The target is a bacterial cytidine deaminase, an enzyme that converts cytidine to uridine. The site addressed here consists mostly of loops, with a few helical residues.

Target sequence: MTSHPPSDQPSDQPSDQTPDAASLDIELIDVARSARERAYAPYSKFKMGAAVRTYDDEIIPGALIENVSLGLAMCAERVALFGTVTTGHRPVRLALVSPRTSGELTHPCGACLQVALELGGPTVEVIVVDPDGESATSTVGELLPCGPHRS

Starting design, a 68-residue minibinder: FDIKKFARELHQWALDEADRTKNRFFGKHHRIIADAILDYLLDNADKYSEEDFLFPVFDAARLKLYGN

Folding the sequences together gives this model.
Amino acid sequence: MTSHPPSDQPSDQPSDQTPDAASLDIELIDVARSARERAYAPYSKFKMGAAVRTYDDEIIPGALIENVSLGLAMCAERVALFGTVTTGHRPVRLALVSPRTSGELTHPCGACLQVALELGGPTVEVIVVDPDGESATSTVGELLPCGPHRS
Amino acid sequence: FDIKKFARELHQWALDEADRTKNRFFGKHHRIIADAILDYLLDNADKYSEEDFLFPVFDAARLKLYGN
Repeated sequence: MTSHPPSDQPSDQPSDQTPDAASLDIELIDVARSARERAYAPYSKFKMGAAVRTYDDEIIPGALIENVSLGLAMCAERVALFGTVTTGHRPVRLALVSPRTSGELTHPCGACLQVALELGGPTVEVIVVDPDGESATSTVGELLPCGPHRS
Repeated sequence: FDIKKFARELHQWALDEADRTKNRFFGKHHRIIADAILDYLLDNADKYSEEDFLFPVFDAARLKLYGN
């Protein structure tokens, strides 16, 4: 069976040096949204999905996995972040798609931020998105200013 | 004698302790999930032995105290 022919899509921007941030975020968010639909959340129904973009422009998804023994549950963000290690990449941008919590956009917990800090440093960007598409952007360093910093 | 009452009281005590210690590993959305899991356990308590019911109750309390 022959390989699929290469894409012949014409480029309107041969020197596309500054891709539209909204377009890059749309792709990342779409992966996170798709992952959210597959979340295993039978207890809370609070489905969460995440996606991580790496330095090498790979996208790694993650979905919430609940467990009746809560200590065995795994956040969507950490599923995605752990995947960067398995594929040999470093995270640069994390998207989280989640229902709002108490009327506010849902941000990663401290454990997920600590993992992101460990793997990609304080400059890792974090996009949080509600199901209606409202979003906010920050960095791990802004959300977790006292991370692995030695006192 | 009342295993359900015990589970509710431990759950609430551990939530209050997480708030008091400002446990950054147990975020606001984790409370939604923890409440839902307790409700499931209470609604299905008759399907578990005492030991099988209490294990996840204690595990959830541990998480509220220490995170992860």

All structures and binding outcomes below are computed predictions, with no measured affinities behind them.

In the starting design, the binder's second helix lies against target Y43, F46, M48, L64, V68 and C109. The preceding loop meets target G110 and A111, and the third helix covers target S69, L70 and G71. Each variant is made from, and compared with, the best design so far, and its edits are kept only where stated.

L63T ranks far worse than the starting design. Binder L63, in the third helix, rests against target L70, whereas the variant cannot be placed reliably on the target. The shorter, more polar threonine may supply too little nonpolar contact in this background.

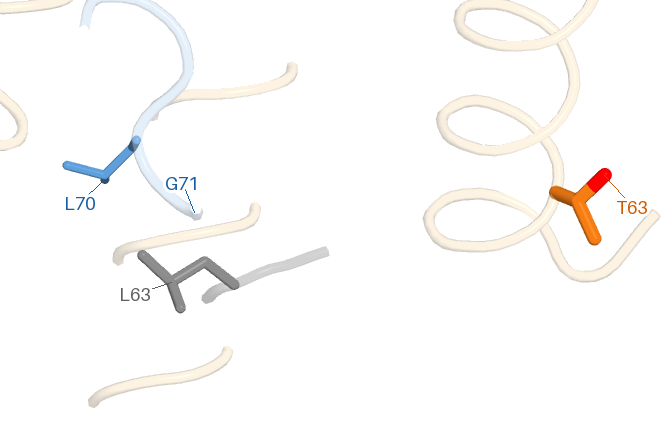
L63T laid onto the earlier design's pose, with the old side chain gray, the new one orange and target L70 and G71 blue. Here and below, any dashes link polar atoms that lie close in one sampled model; some don't hold up in repeat predictions, and the text doesn't count them.

R24P is computed to be strongly unfavorable. Binder loop residue R24 forms a main-chain hydrogen bond with target G110, and with proline no dependable binding mode emerges. Proline lacks an amide hydrogen and restricts the backbone, either of which could disrupt this pairing.

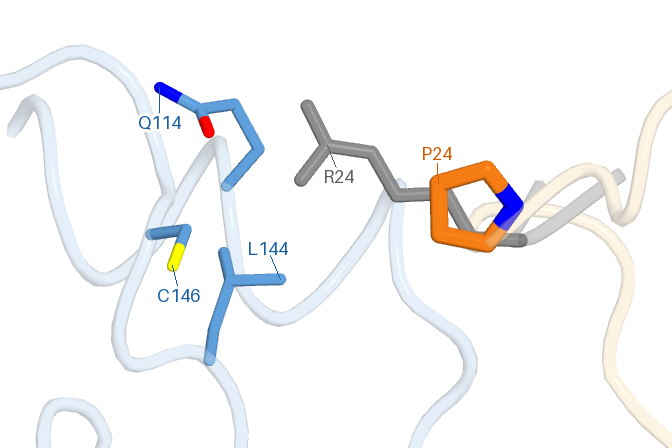
R24P with target Q114, L144 and C146.

K64I ranks better and is carried forward. Neither lysine nor isoleucine at this third-helix position makes a lasting target contact, and binder P56 loosens against target S69. The contacts do not explain the gain.

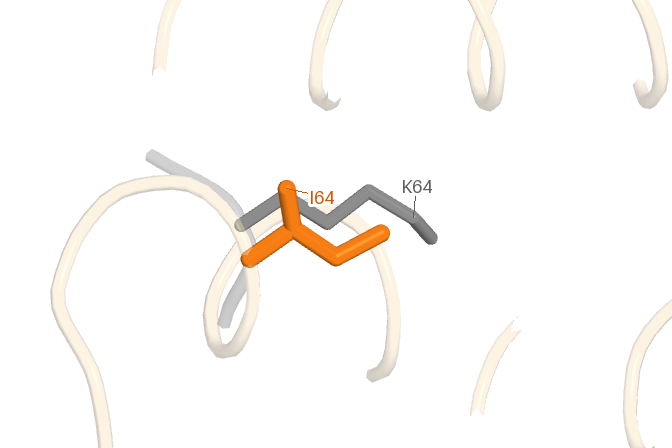
K64I, with no target residue near enough to be drawn.

With A36W/F55H/D59T, predicted binding is much weaker, and the complex is uncertain. Beforehand, the binder's small A36 fits against target Y43 and S44, F55 grazes target S69, and D59 hydrogen-bonds to target S69 and the backbone of L70 and G71. Crowding by tryptophan or loss of the aspartate's bonds could each be responsible.

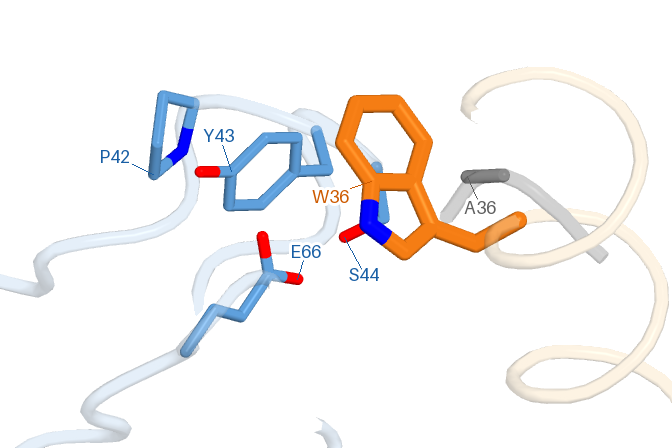
A36W laid onto the earlier design's pose, with target P42, Y43, S44 and E66.

F25V/L41V/F55R ranks far worse and yields no trustworthy placement. The valines shrink binder side chains that cover target G110 and A111 (F25) and target V68 (L41), while arginine brings a charge near target S69. Reduced nonpolar contact is a plausible cause, though the edits cannot be separated.

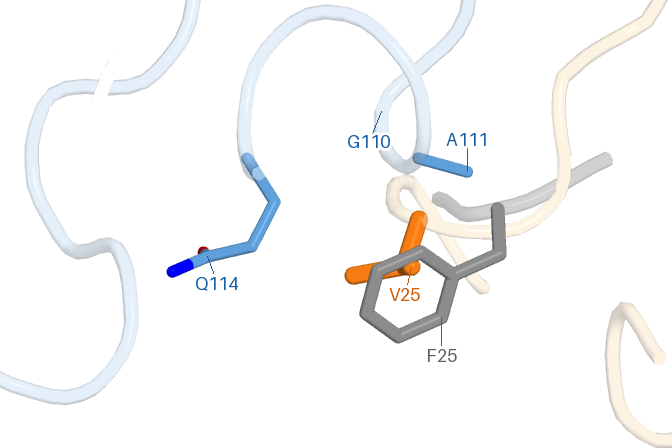
F25V laid onto the earlier design's pose, with target G110, A111 and Q114.

P56L strengthens predicted binding and joins K64I in the best design so far. Proline in the binder's third helix only skims target V68 and S69, whereas leucine sits against both. Its longer reach and better fit to a helix probably outweigh the contacts that binder I37 loses with target V68 and L70, and binder L41 with V68.

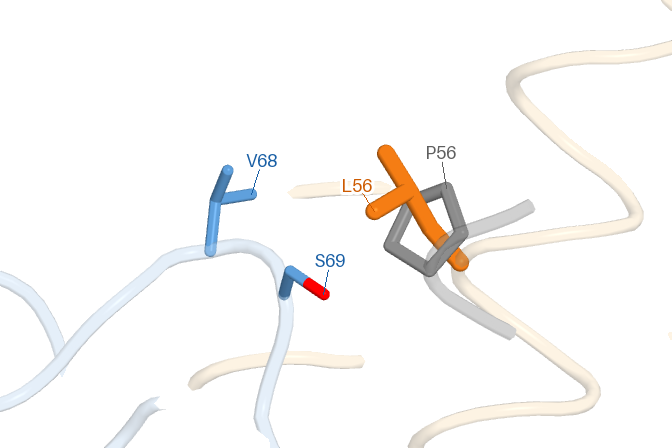
P56L with target V68 and S69.

I37V leaves the ranking essentially unchanged. In the second helix, valine keeps isoleucine's contact with target Y43 and adds target V68, which binder L41 also regains. Either branched nonpolar residue seems adequate here.

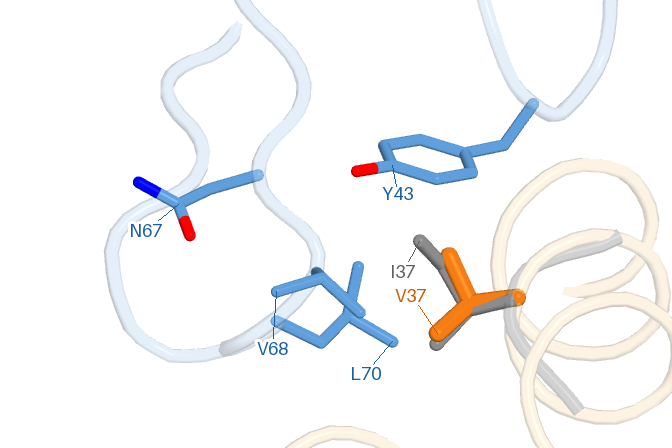
I37V with target Y43, N67, V68 and L70.

H30Y/A34L/D59T is computed to be highly unfavorable. Tyrosine keeps histidine's contacts with target C75 and C109 and adds a hydrogen bond to target R78, while leucine reaches target L70. However, binder T59 loses the aspartate's hydrogen bonds, binder A60 leaves target L70, and the binder's terminal N68 loses bonds to target A73 and R78. Both variants containing D59T fare badly, which suggests that the carboxylate matters, although neither isolates it.

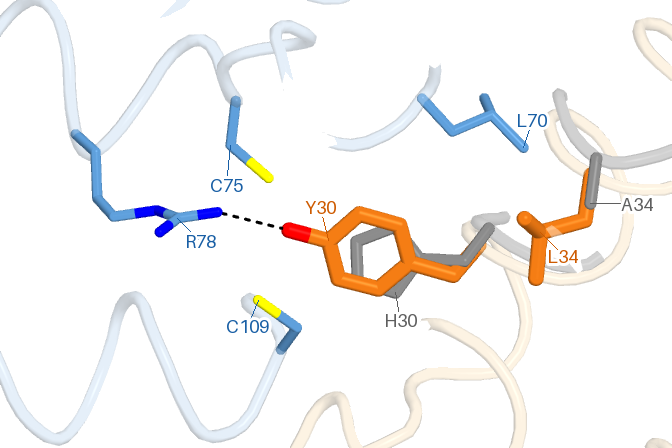
H30Y and A34L with target L70, C75, R78 and C109.

H29L makes predicted binding much weaker. Histidine in the second helix spans target F46, M48, T106 and C109, but leucine retains only F46 and M48, and binder H30 loses target C75. New contacts elsewhere, with target S102 and V68, do not compensate. The flat, partly polar ring appears to fit this mixed surface better than an aliphatic chain.

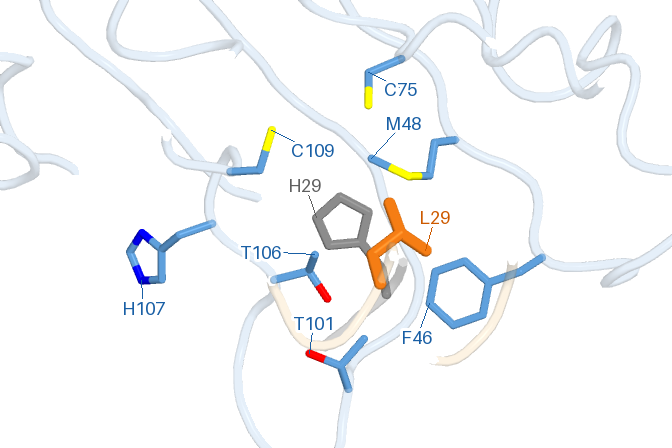
H29L with target residues including F46, M48, T106 and C109.

G27S ranks about level with the best design so far. Serine in the binder loop settles against target C109, which glycine scarcely reaches. There seems to be room for a small side chain, but little to gain from it.

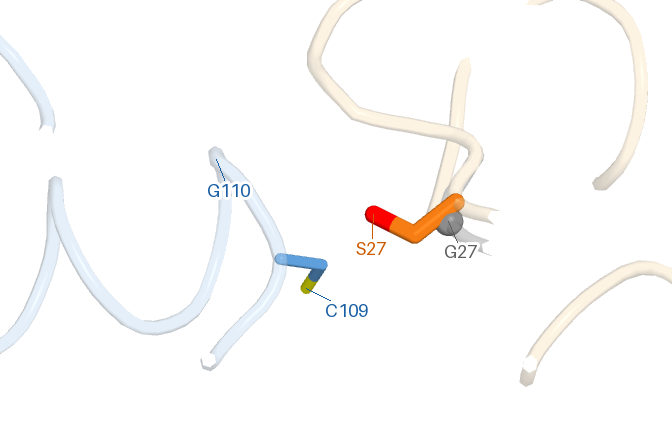
G27S with target C109 and G110.

R24V/K28N/F55H ranks worse. Binder N28 keeps lysine's contact with target T101 and adds a hydrogen bond to target S102, but V24 loses the main-chain bond to target G110. Binder H55 gives up a marginal contact with target S69, and H30 leaves target C75. Valine's branching close to the backbone may distort the loop, though the other edits could contribute.

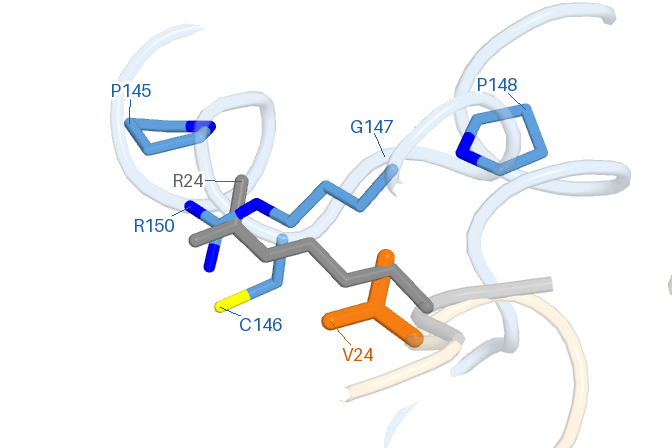
R24V with target P145, C146, G147, P148 and R150.

For A34G/A60P/L63R, predicted binding is far weaker. Binder positions 34 and 60 keep much the same relation to target L70. Arginine trades leucine's contact with L70 for contact and a hydrogen bond with target G71, and places its positive charge near target R78. Binder D59 and N68 lose hydrogen bonds, although new contacts form elsewhere. Charge repulsion is a possible cause, as is helix destabilization by glycine and proline.

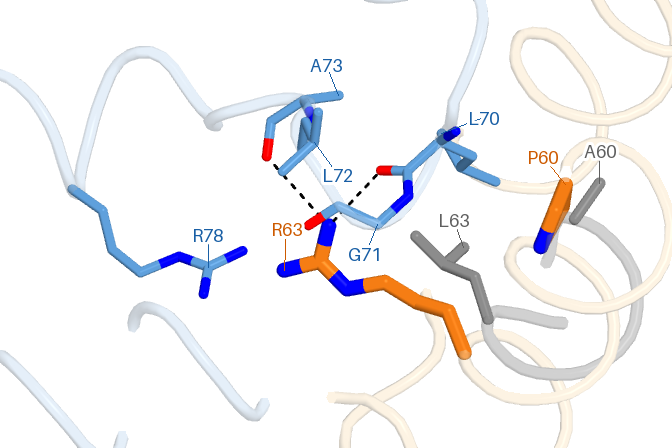
L63R and A60P with target L70, G71, L72, A73 and R78.

R20E/T21A/H29I is computed to be unfavorable. The first-helix positions 20 and 21 have no persistent target contact before or after. Isoleucine at binder position 29, like leucine, keeps target F46 and M48 but loses T106 and C109, and binder H30 again leaves target C75. The repeated pattern supports a preference for histidine, without excluding effects of the other edits.

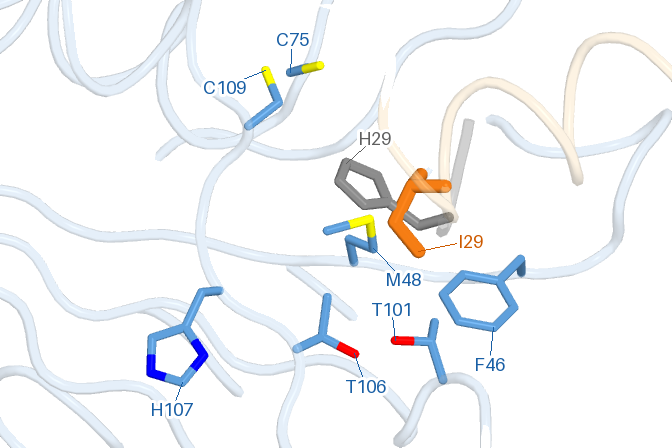
H29I with target residues including F46, M48, T106 and C109.

K22G/G27S/I33R makes no appreciable difference to predicted binding. Binder position 22 stays off the interface, and S27 again meets target C109. Arginine preserves isoleucine's contacts with target L64 and E66, presumably through its aliphatic stem, with no salt bridge to E66 evident.

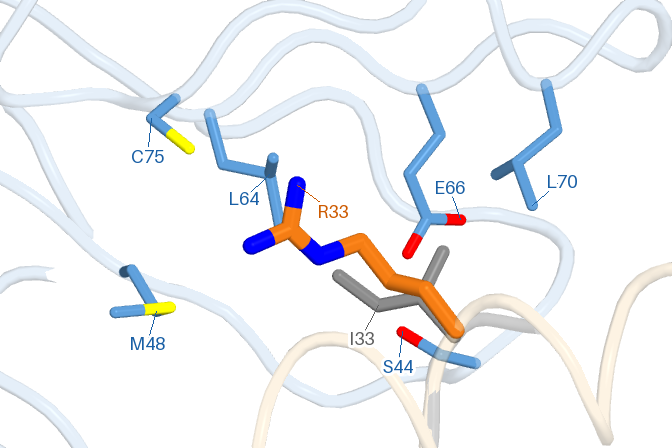
I33R with target residues including S44, M48, L64 and E66.

R24L/K28P/L63T ranks better, and all three edits are kept. Binder L24 preserves the main-chain bond to target G110. Binder P28 still touches target T101 and sits at the start of the second helix, where proline is usually well tolerated. Binder T63 retains target L70 and now both contacts target G71 and hydrogen-bonds to its backbone. Binder I37 and N68 also gain contacts, with target V68 and G71 respectively. Since L63T alone ranks far worse in the starting design, its effect apparently depends on the surrounding sequence, and no single edit can be credited.

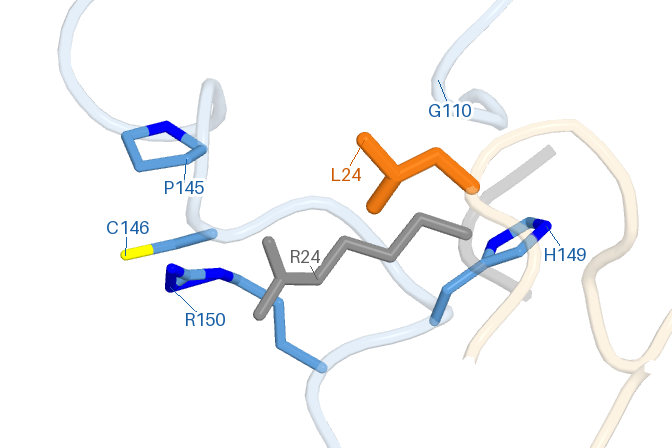
R24L with target G110, P145, C146, H149 and R150.

A34V weakens predicted binding. Valine in the second helix presses against target L70, which alanine only brushes, but binder H30 loses target C75 and I37 loses target V68, even as binder L41 gains it. The extra bulk may shift the helix away from a better fit.

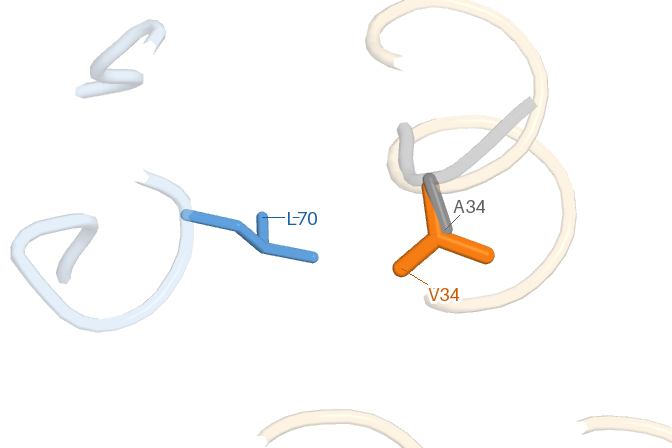
A34V with target L70.

The best design overall carries R24L/K28P/P56L/L63T/K64I. It ranks far better than the start, and its interface is predicted with confidence.

Final sequence: FDIKKFARELHQWALDEADRTKNLFFGPHHRIIADAILDYLLDNADKYSEEDFLFLVFDAARTILYGN

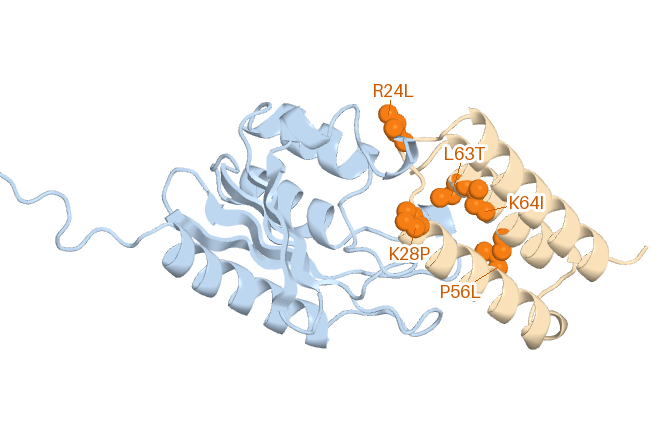
The whole final complex, with the target pale blue, the binder pale orange and the side chains that differ from the start as orange spheres.

The predictions favor a binder whose loop pairs its backbone with target G110, through arginine or leucine at position 24, while F25 covers target G110 and A111. In the second helix, they favor histidine at 29 against target F46, M48 and T106, with H30 beside target C75 and C109. Binder position 34 appears best kept small, as perhaps does 36, and position 37 accepts isoleucine or valine against target Y43. The third helix does best with leucine at 56 against target V68 and S69, aspartate at 59 bonding to the target's S69 to G71 stretch, and isoleucine at 64, away from the interface. Binder position 63 meets target L70 with leucine or, in a suitable background, threonine.

Single edits argue against proline at binder position 24, leucine at 29 and valine at 34. Combined edits caution, less directly, against shrinking binder F25, replacing D59, putting glycine or proline in mid-helix, or placing a positive charge near target R78. An added contact is not enough to strengthen predicted binding, particularly when the binder's existing hydrogen bonds are lost along the way.